The starting design is a nanobody (VHH) that sits with all three CDR loops against thioredoxin domain-containing protein 17 from Lymnaeoidea. All structures here are predicted, and all binding changes are computed from them rather than measured.

Target sequence: MNMVRTISVHGYEALTKALSGIQGSVYILFSGSQDEYGVSWCPDCVKAEPVINKNLEKAPSDATFIHCHVGDRNYWKKQDNEFRKDPKFLVKCVPTLLKFGSPQRLEEEQLFKDDLIQMMFEED

Starting nanobody: QVQLQESGGGLVQAGGSLRLSCAASEHTFTFEILGWFRQAPGKEREFVAAINTSRDKTYYADSVKGRFTISRDNAKRTQYLQMSSLKPEDTAVYYCAAAVFGTTIGAPEFYSYWGQGTQVTVSS

Numbering is sequential along each chain and follows no antibody scheme. CDR1 lies along the target's N-terminal strand, with binder F29 against target M3, T6 and L56, and binder E32 hydrogen bonded to target S8, H67 and H69. CDR2 reaches target H10 and the loop from Q34 to G38. In CDR3, F101 fits between a target helix (E49, I52, N53, L56) and the neighboring strands (L29, F65, H67). Binder T103 hydrogen bonds to target Q34 and E49, and binder F110 rests on target V46 and P50. Each round modifies the parent sequence, the best design so far.

Round 1 makes the substitution R55L in CDR2, and computed binding goes up sharply. The arginine hydrogen bonds to target H10 and lies against it. Leucine gives up the bond but keeps the contact and also reaches target Q34, while binder I105 gains contact with target G38. This spot may suit a compact nonpolar group better than a long, charged one that is costly to remove from water. L55 is carried forward.

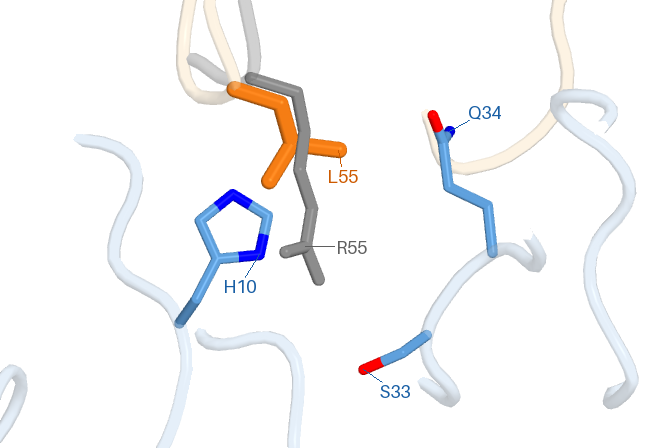
R55L beside target H10, S33 and Q34, with the old side chain in gray, the new one in orange and target residues in blue. These views use one predicted model apiece and draw its polar contacts as dashes; a bond that most other predictions lack is treated as absent in the text.

Round 2 tries E32D in CDR1, which is predicted to destabilize the complex severely. Glutamate hydrogen bonds to S8, H67 and H69 on the target's strands. The aspartate variant cannot be placed reliably, so its contacts are unknown. It has the same charge but is one methylene shorter, which suggests that reach matters here. The parent sequence keeps E32.

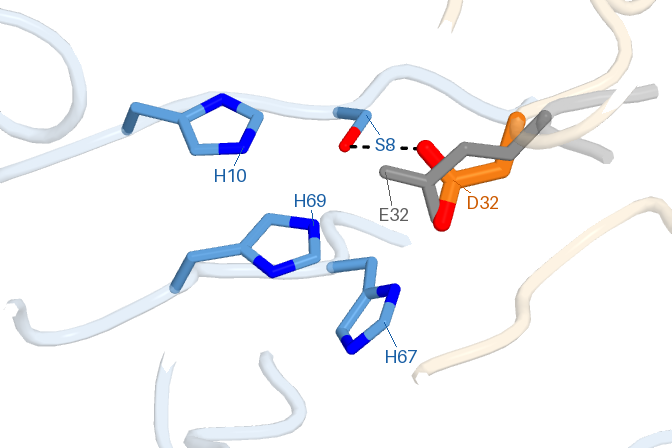
E32D with target S8, H10, H67 and H69.

In round 3, F110Y in CDR3 is predicted to strengthen binding. Either ring rests on target V46, so the local contacts do not explain the gain. Elsewhere, binder T104 gains a hydrogen bond to the backbone of target G38 and binder T103 meets target H69, while binder N52 loses its bond to target Q34. The added hydroxyl may favor a slightly different seating of the loop. Y110 joins the parent sequence.

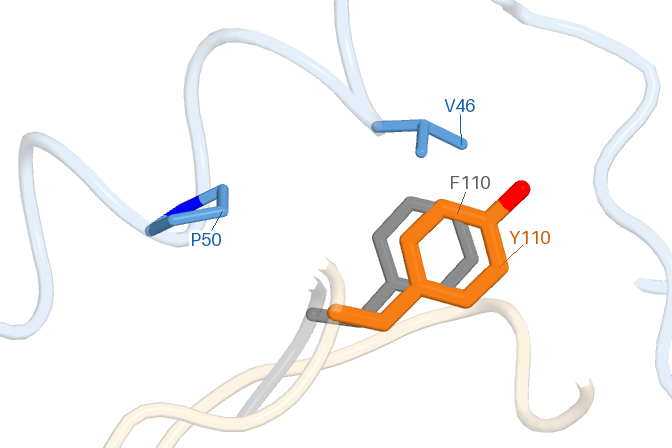
F110Y with target V46 and P50.

Round 4 introduces F29L in CDR1, and computed binding is about unchanged. Leucine keeps the phenylalanine's contacts with target M3 and T6 but not L56. Binder T28 gains interactions along target V4 to T6, while CDR2 loses contacts with target H10 and G38. These shifts may offset one another, and the aromatic ring appears dispensable. The substitution is not adopted.

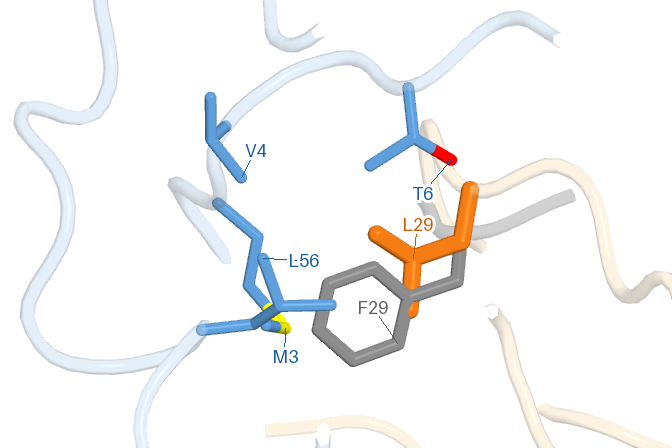
F29L with target M3, V4, T6 and L56.

Round 5 pairs S54R in CDR2 with G102Y in CDR3, and together they are predicted to weaken binding. Arginine replaces the serine's hydrogen bond to target H10 with simple packing. Where glycine only grazes the target, tyrosine touches and hydrogen bonds to target Q34 and G38. However, binder L55 loses target H10 and Q34, and binder Y59 loses target G38. The larger side chains may displace useful CDR2 contacts, though neither can be blamed alone. Both are dropped.

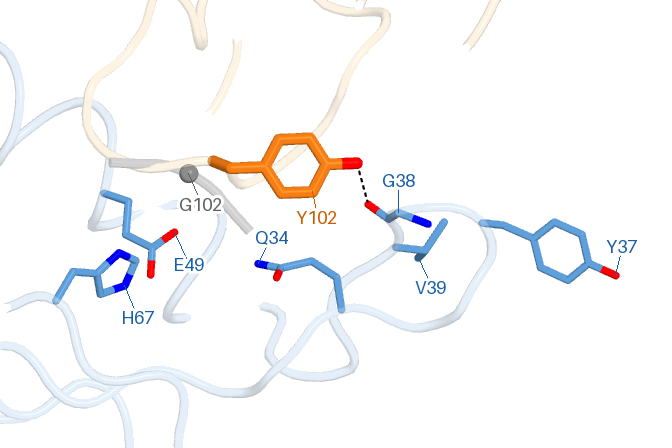
G102Y with target Q34, Y37, G38, V39, E49 and H67.

Round 6 combines F101N and G102T in CDR3, and computed binding goes down steeply. In the parent sequence, F101 lies against target T6, L56, F65 and H67, while G102 makes little contact. The variant yields no trustworthy structure to compare. A small polar amide plausibly suits this largely hydrophobic pocket poorly, and threonine may restrict a backbone that needs glycine's freedom, but the effects are not separated. The parent sequence stands.

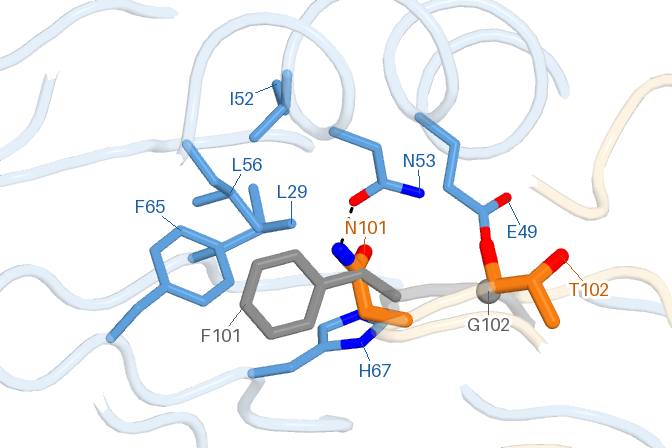
F101N and G102T with target L29, E49, I52, N53, L56, F65 and H67.

Round 7 brings F101L and I105V into CDR3, a pair predicted to stabilize the complex. Leucine retains the backbone hydrogen bond to target N53 and the contacts with L56, F65 and H67, trading target T6 for packing against I52 and N53 on the helix. Valine keeps the backbone bond to target G38 but no longer packs against it. Binder N52, Y59 and T103 all gain interactions with target Q34. Smaller nonpolar side chains may let the loops settle more comfortably, although the credit belongs to the pair. Both are carried forward.

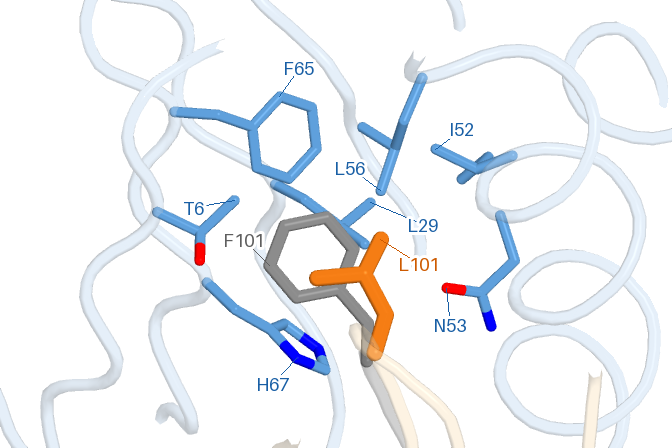
F101L with target T6, L29, I52, N53, L56, F65 and H67.

In round 8, T103N and S112D in CDR3 are together predicted to be harmful. Asparagine adds hydrogen bonds to target S40 and the backbone of G32 and Q34, but loses the threonine's side-chain bond to target E49. Aspartate hydrogen bonds to target N53, which serine hardly reaches. The new bonds may fail to repay the cost of burying polar groups, or the hydroxyl's bond to E49 may be especially valuable. Neither substitution is kept.

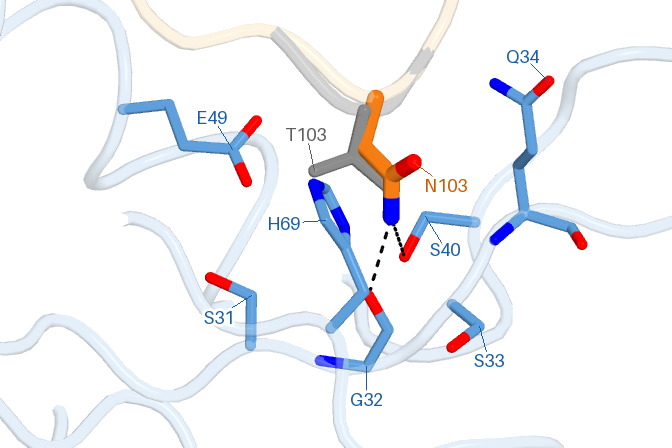
T103N with target S31, G32, S33, Q34, S40, E49 and H69.

Round 9 tests Y59W in CDR2 with S112Q in CDR3, and the pair is predicted to weaken binding greatly. Tryptophan stays on target Y37 and G38 but hydrogen bonds to the backbone of E36 instead of to Q34. Glutamine comes to rest against target N53. Binder N52, L55 and T103 also lose interactions with target Q34, so disruption around that residue is a possible cause, though neither substitution is isolated. The parent sequence is unchanged.

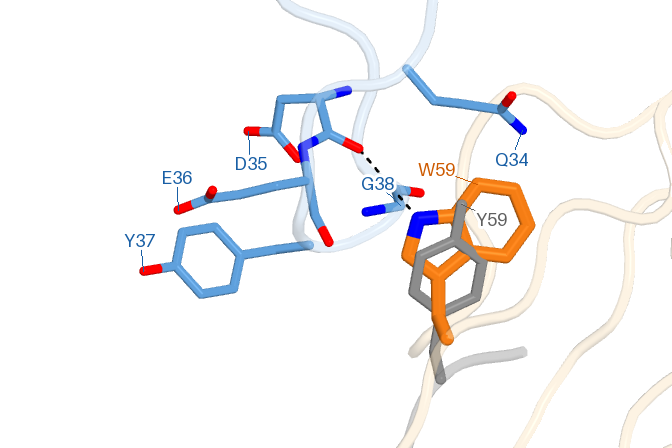
Y59W with the target loop from Q34 to G38.

Round 10 makes F29V in CDR1 and L101F in CDR3, and computed binding goes down sharply. Valine touches target M3, as phenylalanine does. The ring at 101 keeps the leucine's partners and adds target L29 and E49, yet binder E32, N52 and T103 lose packing against target H67, Q34 and H69, respectively. A bulkier pocket residue may hold its neighbors away, which would agree with round 7, but valine could also contribute. Both are discarded.

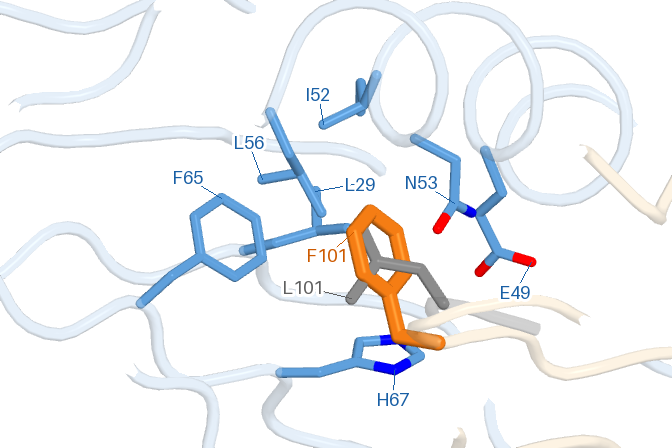
L101F with target L29, E49, I52, N53, L56, F65 and H67.

In round 11, E32H in CDR1 is predicted to be very harmful. Histidine lies along target T6, I7 and S8 and bonds to the S8 backbone, but the glutamate's hydrogen bonds to target H67 and H69 disappear. Taken with round 2, this suggests that the target's histidines favor a carboxylate held at glutamate's length. E32 stays.

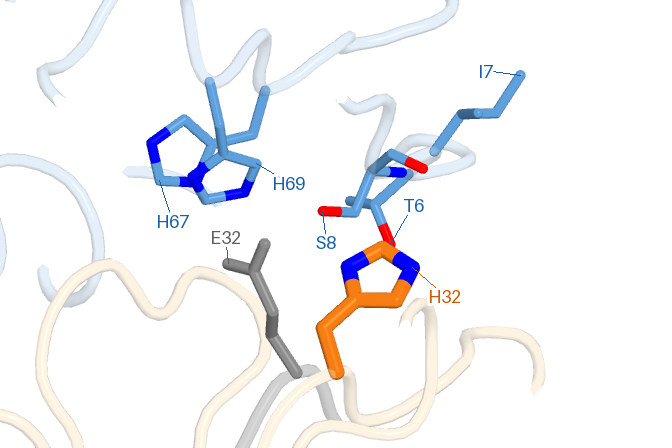
E32H with target T6, I7, S8, H67 and H69.

Round 12 combines F29L in CDR1 with Y59F in CDR2, and computed binding goes up. Leucine touches target T6 as well as M3. Without its hydroxyl, the ring at 59 loses the hydrogen bond to target Q34, and it leaves G38 while remaining on Y37. That bond appears dispensable, but the contacts do not clearly explain the gain. F29L alone is neutral in round 4, which hints at Y59F, although the parent sequence has changed since then. Both substitutions are carried forward.

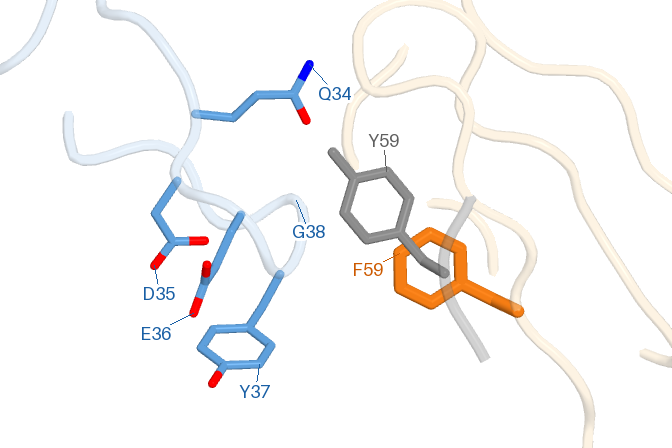
Y59F with the target loop from Q34 to G38.

Round 13 tries L29V in CDR1, which is predicted to be harmless but of no clear benefit. Valine and leucine both contact target M3 and T6, so this patch seems to accept nonpolar side chains of different sizes. That makes L101F the likelier source of the loss in round 10. The parent sequence keeps leucine.

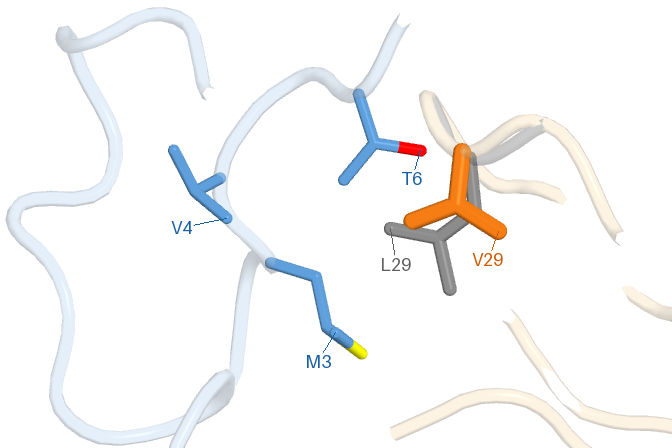
L29V with target M3, V4 and T6.

Round 14 places T104N and Y110A in CDR3, and computed binding stays about level. Asparagine settles against target V39 and V46, whereas threonine only brushes V46. Alanine gives up the tyrosine's contacts with target V46 and P50. Either the gain at 104 compensates for the missing ring, or neither position contributes much in this design. The pair is not adopted.

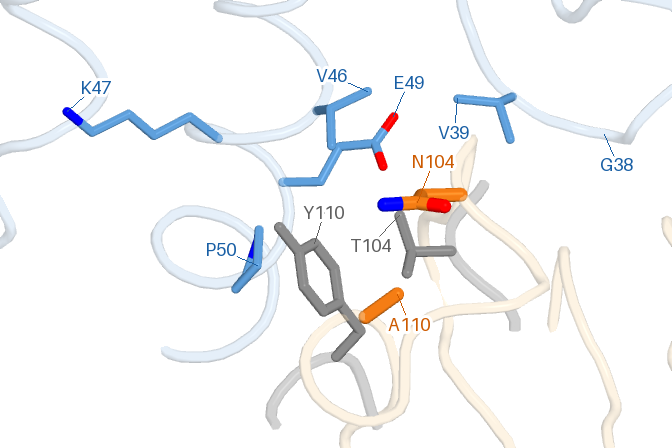
T104N and Y110A with target G38, V39, V46, K47, E49 and P50.

In round 15, T104W in CDR3 is predicted to have little effect on binding. Threonine is at the edge of contact with target V46, and tryptophan finds no consistent partner, although binder Y110 gains contact with target E49. The large ring probably remains outside the interface, where its size adds nothing. T104 is retained.

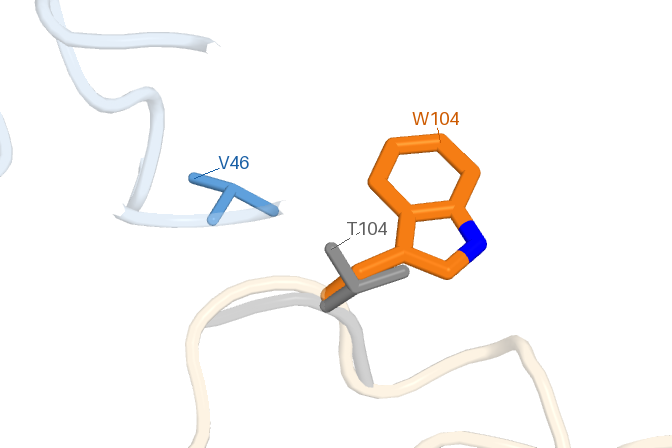
T104W with target V46.

The best design overall is the parent sequence from round 12, carrying F29L, R55L, Y59F, F101L, I105V and F110Y. It is predicted to bind far more strongly than the starting design, and its interface is modelled with confidence.

Final nanobody: QVQLQESGGGLVQAGGSLRLSCAASEHTLTFEILGWFRQAPGKEREFVAAINTSLDKTFYADSVKGRFTISRDNAKRTQYLQMSSLKPEDTAVYYCAAAVLGTTVGAPEYYSYWGQGTQVTVSS

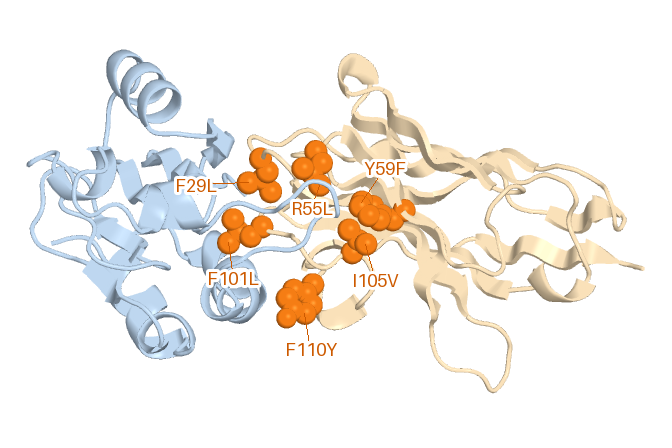
The final complex, with the target in pale blue, the binder in pale orange and side chains that differ from the start as orange spheres.

Against this target, the predictions favor a precise polar contact beside a moderately sized hydrophobic anchor. Binder position 32 calls for glutamate to reach target S8, H67 and H69. Position 101 calls for a nonpolar side chain between the target's helix and strands, with leucine apparently preferable to phenylalanine, though that evidence comes from paired substitutions. Nearby, the favored designs keep binder G102 and T103, whose hydroxyl bonds to target E49.

Around this core, the predictions favor leucine at binder position 55 against target Q34, and phenylalanine at 59 against target Y37. Binder position 29 accepts several nonpolar residues, and 104 is permissive. Tyrosine is preferred over phenylalanine at 110, although alanine is tolerated alongside T104N. The changes to avoid are shortening or replacing binder E32, returning arginine to 55 and, judging from pairs, making 101 polar or adding bulk at 54, 59, 102 or 112. New hydrogen bonds and extra packing do not by themselves raise computed binding, particularly when neighboring residues lose their own contacts in exchange.